The target is a bacterial peptidyl-prolyl cis-trans isomerase, an enzyme that speeds rotation of the peptide bond preceding proline. Its site combines a strand edge, neighboring hydrophobic side chains and several loops.

Target sequence: MSNEGKKVRAHYRGTLDDGTQFDCSYDRGEPIEFVAGAGQMIKGFDAAVLDMAVGEKRTVHIPAAEAYGERSEDMILFFPADQVPDFEKIEVGMKLFLQGPGGMPVPVSVCEVTPEGVKLDANHELAGKDLNFDIELVEVLD

The starting design was an 80-residue minibinder with three helices and a short C-terminal strand: MEELFRKIMRRVKREFGLSPEEEREVARRFRRVARRQRRAYGYFPSPKAREEFFLHMARALVFKRRLKGEPRIIRILRRQ

All structures and binding outcomes here were computed, not measured. Each mutant was compared with its parent, the best design up to that point.

The first mutant combined F16Y and R79K. Binder Phe16 grazed target Gly102, while binder Arg79 paired backbones with target Lys95 and lay against Lys95 and Phe97. The edits were predicted to be neutral and were not kept. The tyrosine packed against target Gly102 and Gly103 and hydrogen-bonded to the Met104 backbone, to no evident benefit. The lysine preserved the arginine's contacts.

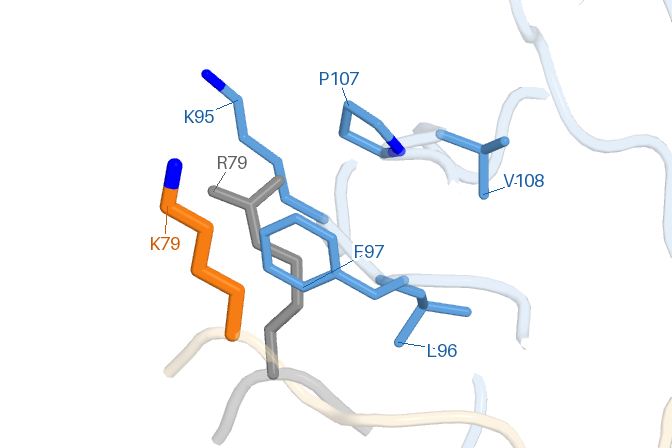
R79K near target Lys95 and Phe97, with the old side chain gray, the new one orange and target residues blue. Only one of the repeated predictions is pictured each time, with dashes for its possible hydrogen bonds; only those that persist from model to model count as bonds in the text.

E15V and I76V changed a glutamate skimming target Pro101 to Met104 and an isoleucine nestled among target Phe79, Pro85, Leu96 and Leu120. The calculation strongly disfavored the pair. No reliable pose emerged; valine may have underfilled the hydrophobic pocket, but either edit could have been responsible.

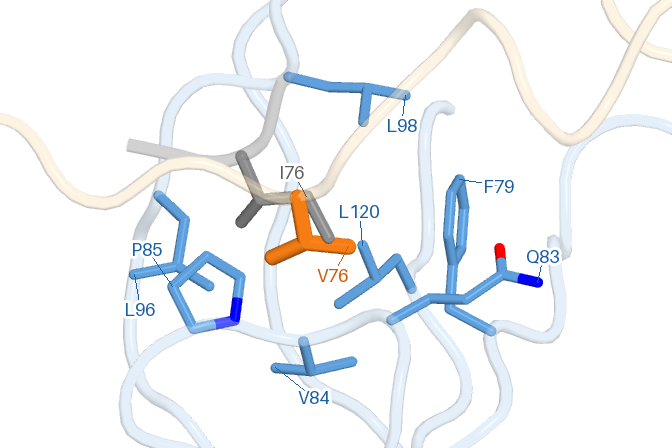
I76V among target Phe79, Pro85, Leu96 and Leu120.

F16L and L67Y altered the light contact with target Gly102 and a leucine resting on target Phe79. Predicted binding was essentially unchanged. Binder Leu16 brushed target Gly103 and Met104, and the tyrosine found no lasting partner, suggesting that this parent depended little on either original contact.

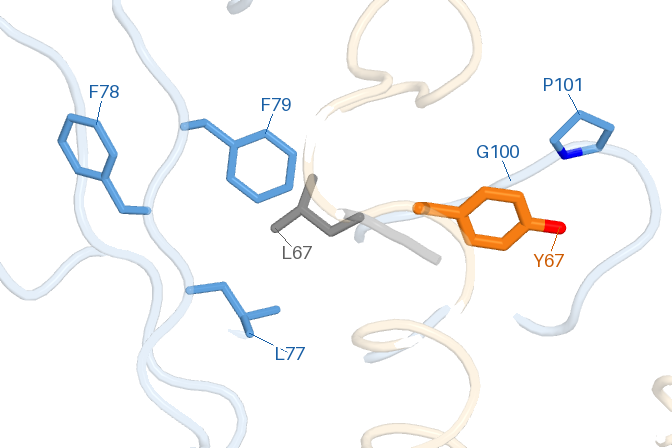
L67Y beside target Leu77 and Phe79.

F53H and H56F exchanged ring types in the third helix. The phenylalanine had touched target Tyr68 and His124; the histidine had touched target Pro107, Asn123 and His124 and hydrogen-bonded to the Ala122 backbone. The exchange was predicted to be neutral. The new rings kept only His124 and Pro107, respectively, but gains elsewhere at target Asp74 and Met75 may have compensated.

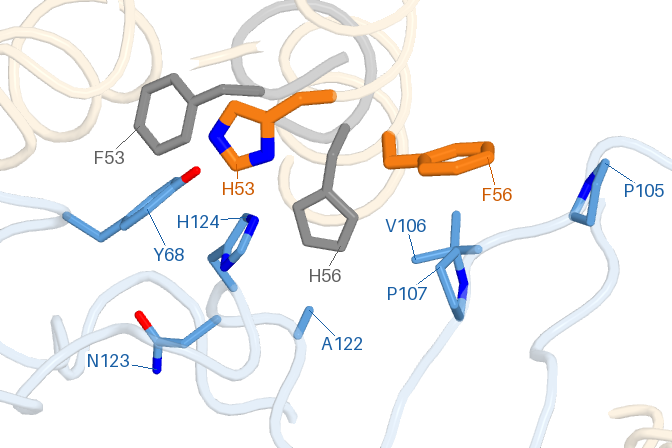
H56F and F53H near target Tyr68, Pro107 and His124.

Y43P replaced a loop tyrosine that touched target Gly39 and Gln40 and paired backbones with Ile42, while I74V shortened a residue against target Phe79. This mutant was a better predicted binder and became the parent. The proline had no persistent contact, the valine added target Leu98, and binder Arg36 replaced Arg29 in the salt bridge to target Asp74. The binder may have settled more favorably, though neither edit was tested alone.

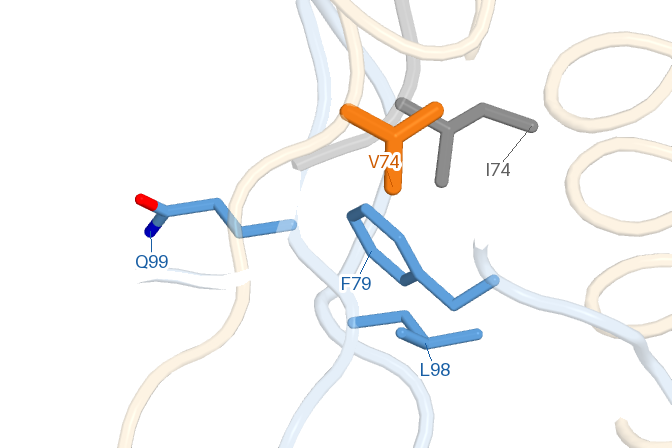
I74V beside target Phe79 and Leu98.

K64H came with L77I. The lysine had hydrogen-bonded to the backbone of target Asp74 and Ile76 and touched target Leu77; the binder's leucine had paired backbones with target Phe97 and touched Gln99. The edits were predicted to destabilize the complex. Strand pairing survived, but the histidine bonded to the target Phe78 backbone instead, perhaps a poor substitute for the lysine's bonds.

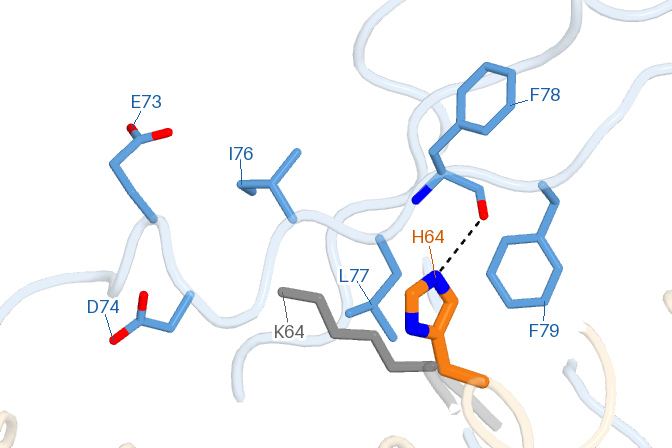
K64H near target Asp74, Ile76 and Phe78.

A60I enlarged an alanine just within reach of target Met75, Leu77, Val106 and Ala122, and R78V replaced an arginine lying on target Met94 and Leu96. The result was a much poorer predicted binder. The isoleucine packed against those same neighbors, while the valine lost Met94. Added bulk may have wedged the helix out of place, although the edits were not separated.

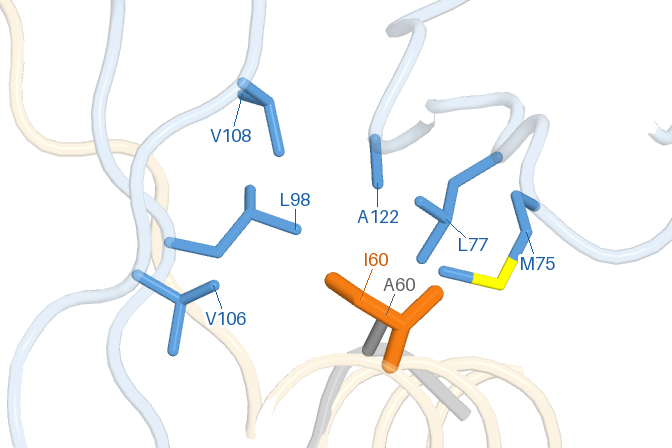
A60I among target Met75, Leu77, Val106 and Ala122.

F63W and R79W introduced tryptophans. Binder Phe63 had sat against target Leu98, Gln99, Gly100 and Val106; binder Arg79 had contacted target Lys95 to Phe97 and Pro107 and formed a salt bridge with Glu125. The pair was predicted to be highly deleterious. The binder could not be placed confidently, possibly because a bulky indole did not fit.

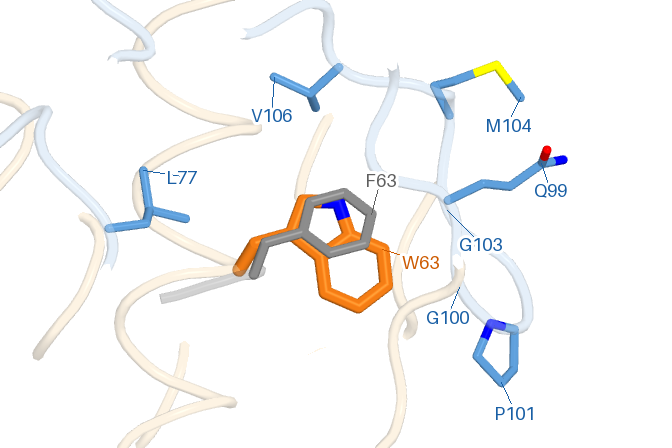
F63W near target Gln99, Gly100 and Val106.

E15V and R36W replaced a glutamate now pairing backbones with target Gly103 and the arginine bridging to target Asp74. They were predicted to destabilize the complex severely, and no dependable pose was found. Loss of the charge pair and valine's low helix propensity were both plausible causes.

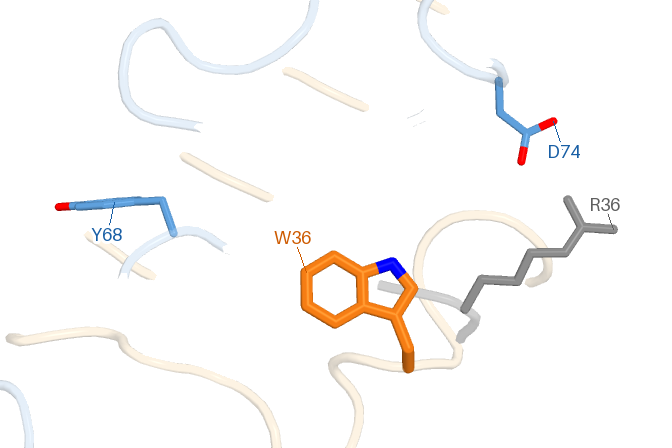
R36W laid onto the parent's pose, near target Tyr68 and Asp74.

S46E changed a loop serine with no regular partner, and R75F an arginine whose backbone paired with target Gln99. The calculation disfavored this mutant. The glutamate stayed unengaged and the pairing persisted, so local contacts did not explain the result, though the salt bridge from binder Arg36 to target Asp74 disappeared.

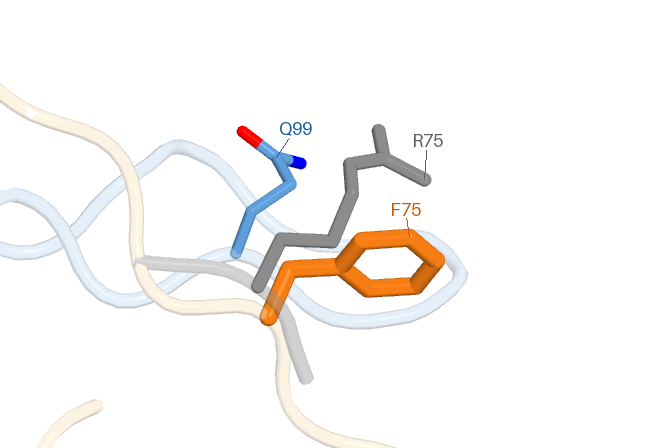
R75F beside target Gln99.

E15F and F63V altered the backbone partner of target Gly103 and the ring against target Leu98 to Gly100 and Val106. Predicted binding was far poorer. With no trustworthy pose, the cause remained open, though valine may have been too small for that patch.

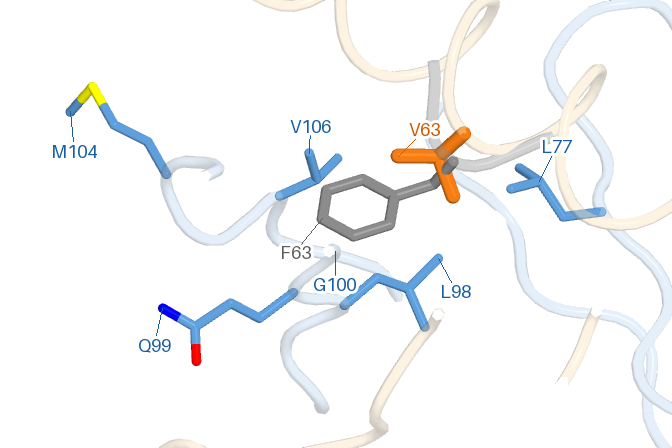
F63V near target Leu98, Gly100 and Val106.

F63I replaced the same ring, and K64L the lysine bonded to the backbone of target Asp74 and Ile76. This combination was heavily disfavored by the calculation and gave no credible pose. Leucine's side chain cannot donate hydrogen bonds, which may have contributed.

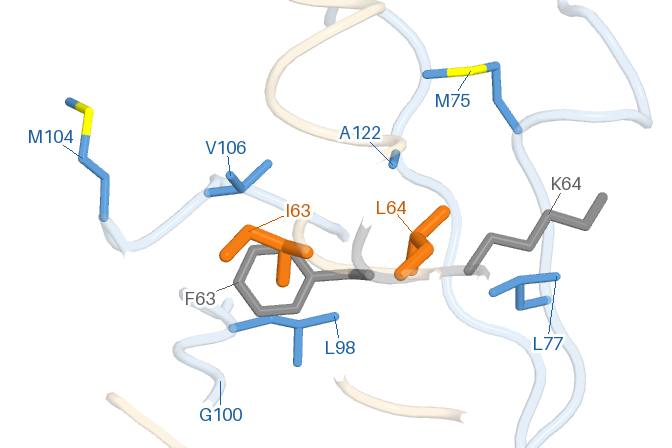
F63I and K64L near target Met75, Leu77 and Leu98.

F63I was then paired with R72E, at a loop arginine that grazed target Gln83. The predicted effect was neutral. The isoleucine packed against target Leu77 and Leu98, so a ring appeared dispensable here. This cast suspicion on K64L in the preceding mutant, unless R72E was compensating.

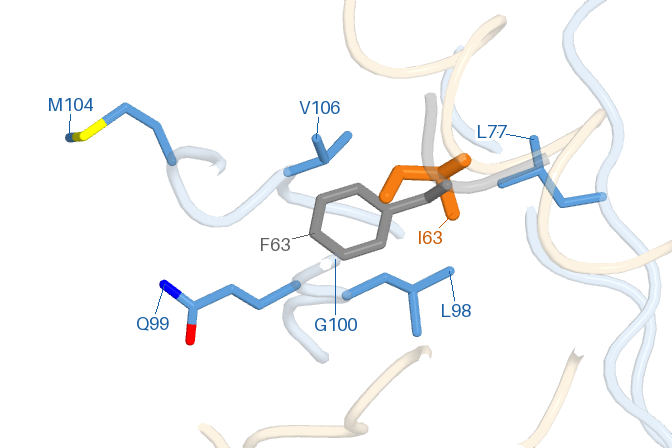
F63I beside target Leu77 and Leu98.

E15H and F63T again changed the residues facing target Gly103 and the Leu98 patch. They were predicted to be strongly deleterious, leaving no well-defined pose. A small polar threonine probably suited the patch poorly, but losing the glutamate could also have mattered.

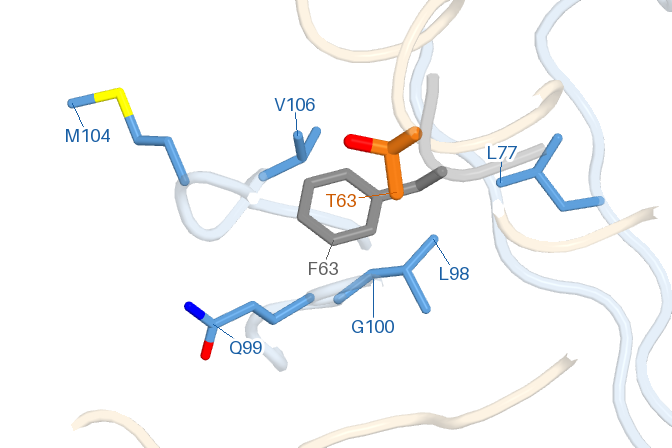
F63T near target Leu98 and Val106.

L61H and L67Y replaced leucines, the former on target Met75 and the latter on target Leu77 and Phe79. The mutant was a far poorer predicted binder. The histidine scarcely reached Met75, and the tyrosine held no contact. Since L67Y had been tolerated earlier, the polar histidine was the likelier cause, although both parent and accompanying edit differed.

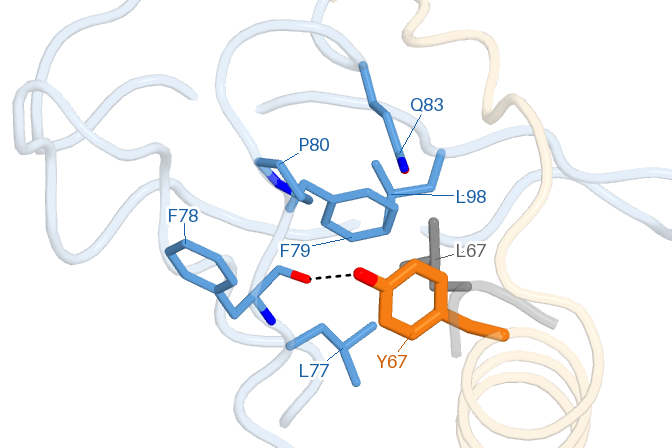
L67Y near target Leu77, Phe79 and Pro80.

F53L changed a ring on target His124, and I76K an isoleucine against target Phe79, Val84 and Leu96. A large destabilization was predicted. The leucine retained His124, but the pose shifted and the lysine lay on target Phe97, probably because burying its charge in the pocket was costly.

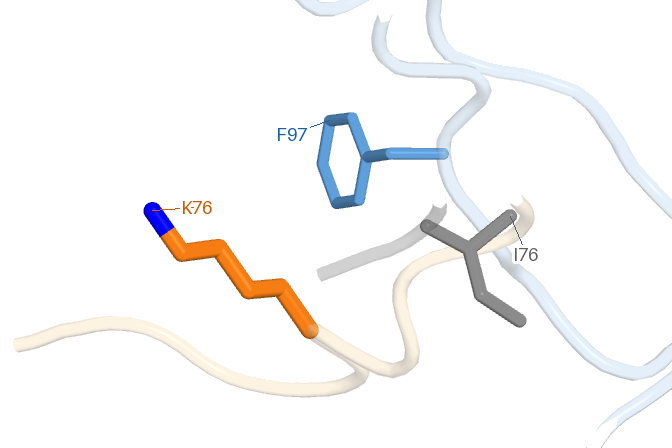
I76K near target Phe97, with the old binder laid onto the new pose.

F16T replaced the ring on target Gly102 and Gly103, while L77Y changed the strand leucine that paired with target Phe97 and touched Gln99. The calculation disfavored them by a wide margin. The tyrosine kept the pairing and packed against Phe97, but the threonine disengaged and binder Glu15 lost its bond to target Gly103, suggesting a loosened hold on that loop.

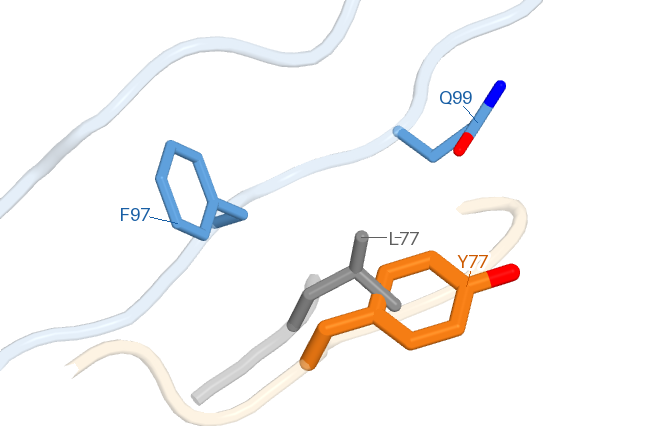
L77Y beside target Phe97 and Gln99.

L77Y was next combined with I73K, at a loop isoleucine touching target Pro101. These edits were predicted to stabilize the complex and were carried forward. The lysine retained Pro101, the tyrosine lay against both target Phe97 and Gln99, and binder Gly42 and Pro43 gained backbone bonds to target Ala67 and Ile42. The broader ring may have covered the strand better, though its share was not isolated. The result also implicated F16T in the preceding loss.

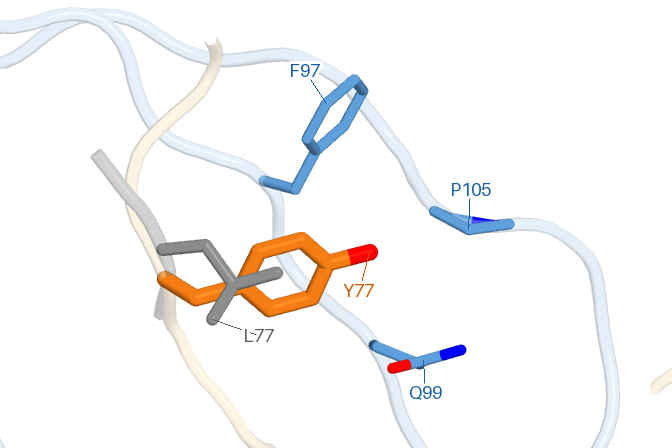
L77Y near target Phe97, Gln99 and Pro105.

K64M and R75N replaced the lysine bonded to target Asp74 and Ile76 and the arginine paired with target Gln99. The pair was predicted to be markedly deleterious. The asparagine maintained the pairing, while the methionine touched target Met75 and Leu77 without hydrogen bonding, again suggesting a role for the lysine's amino group.

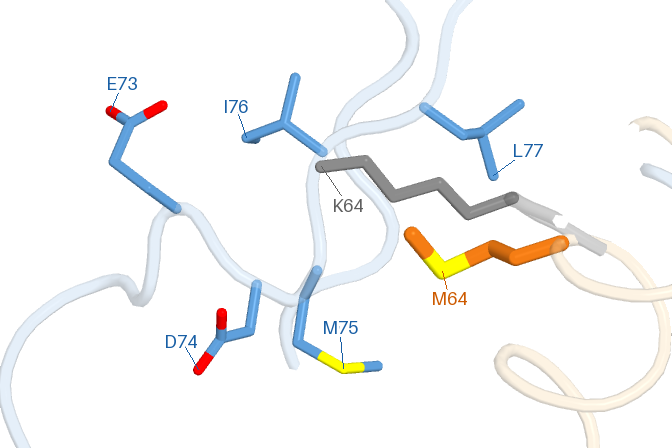
K64M near target Asp74, Met75, Ile76 and Leu77.

The best design carried Y43P, I73K, I74V and L77Y and was a far better predicted binder than the start, with a confidently modelled interface: MEELFRKIMRRVKREFGLSPEEEREVARRFRRVARRQRRAYGPFPSPKAREEFFLHMARALVFKRRLKGEPRKVRIYRRQ

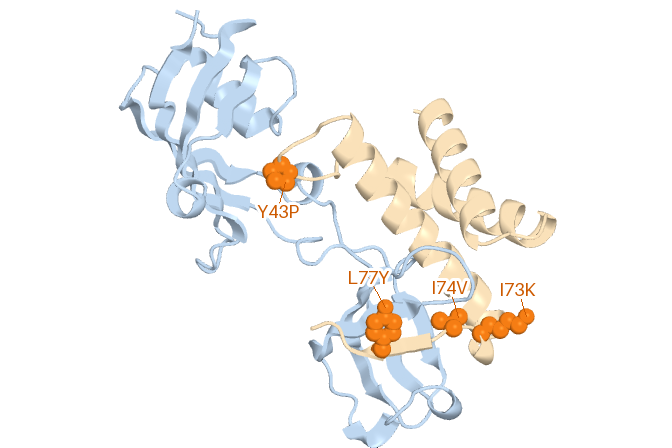
The final complex, with the target pale blue, the binder pale orange and side chains that differ from the start as orange spheres.

Because edits came in pairs, preferences at single positions remained inferences. The predictions favored a binder whose backbone at positions 75, 77 and 79 paired with target Gln99, Phe97 and Lys95. Along that stretch, they favored binder Ile76 in the hydrophobic pocket, with Lys73, Val74 and Tyr77 nearby. On the third helix they favored a small residue at 60, leucine at 61, phenylalanine or possibly isoleucine at 63, and lysine at 64 to reach target backbone carbonyls. Binder Glu15 and a large side chain at 16 met the target's glycine-rich loop, binder Arg36 paired with target Asp74, and binder Pro43 rested on target Ile42, Tyr68 and Phe133. The calculation disfavored mutants with charge or reduced size at 76, added bulk at 60, histidine at 61, threonine at 16, a small residue or tryptophan at 63, or any tested replacement of binder Glu15, Arg36, Lys64 or Arg75.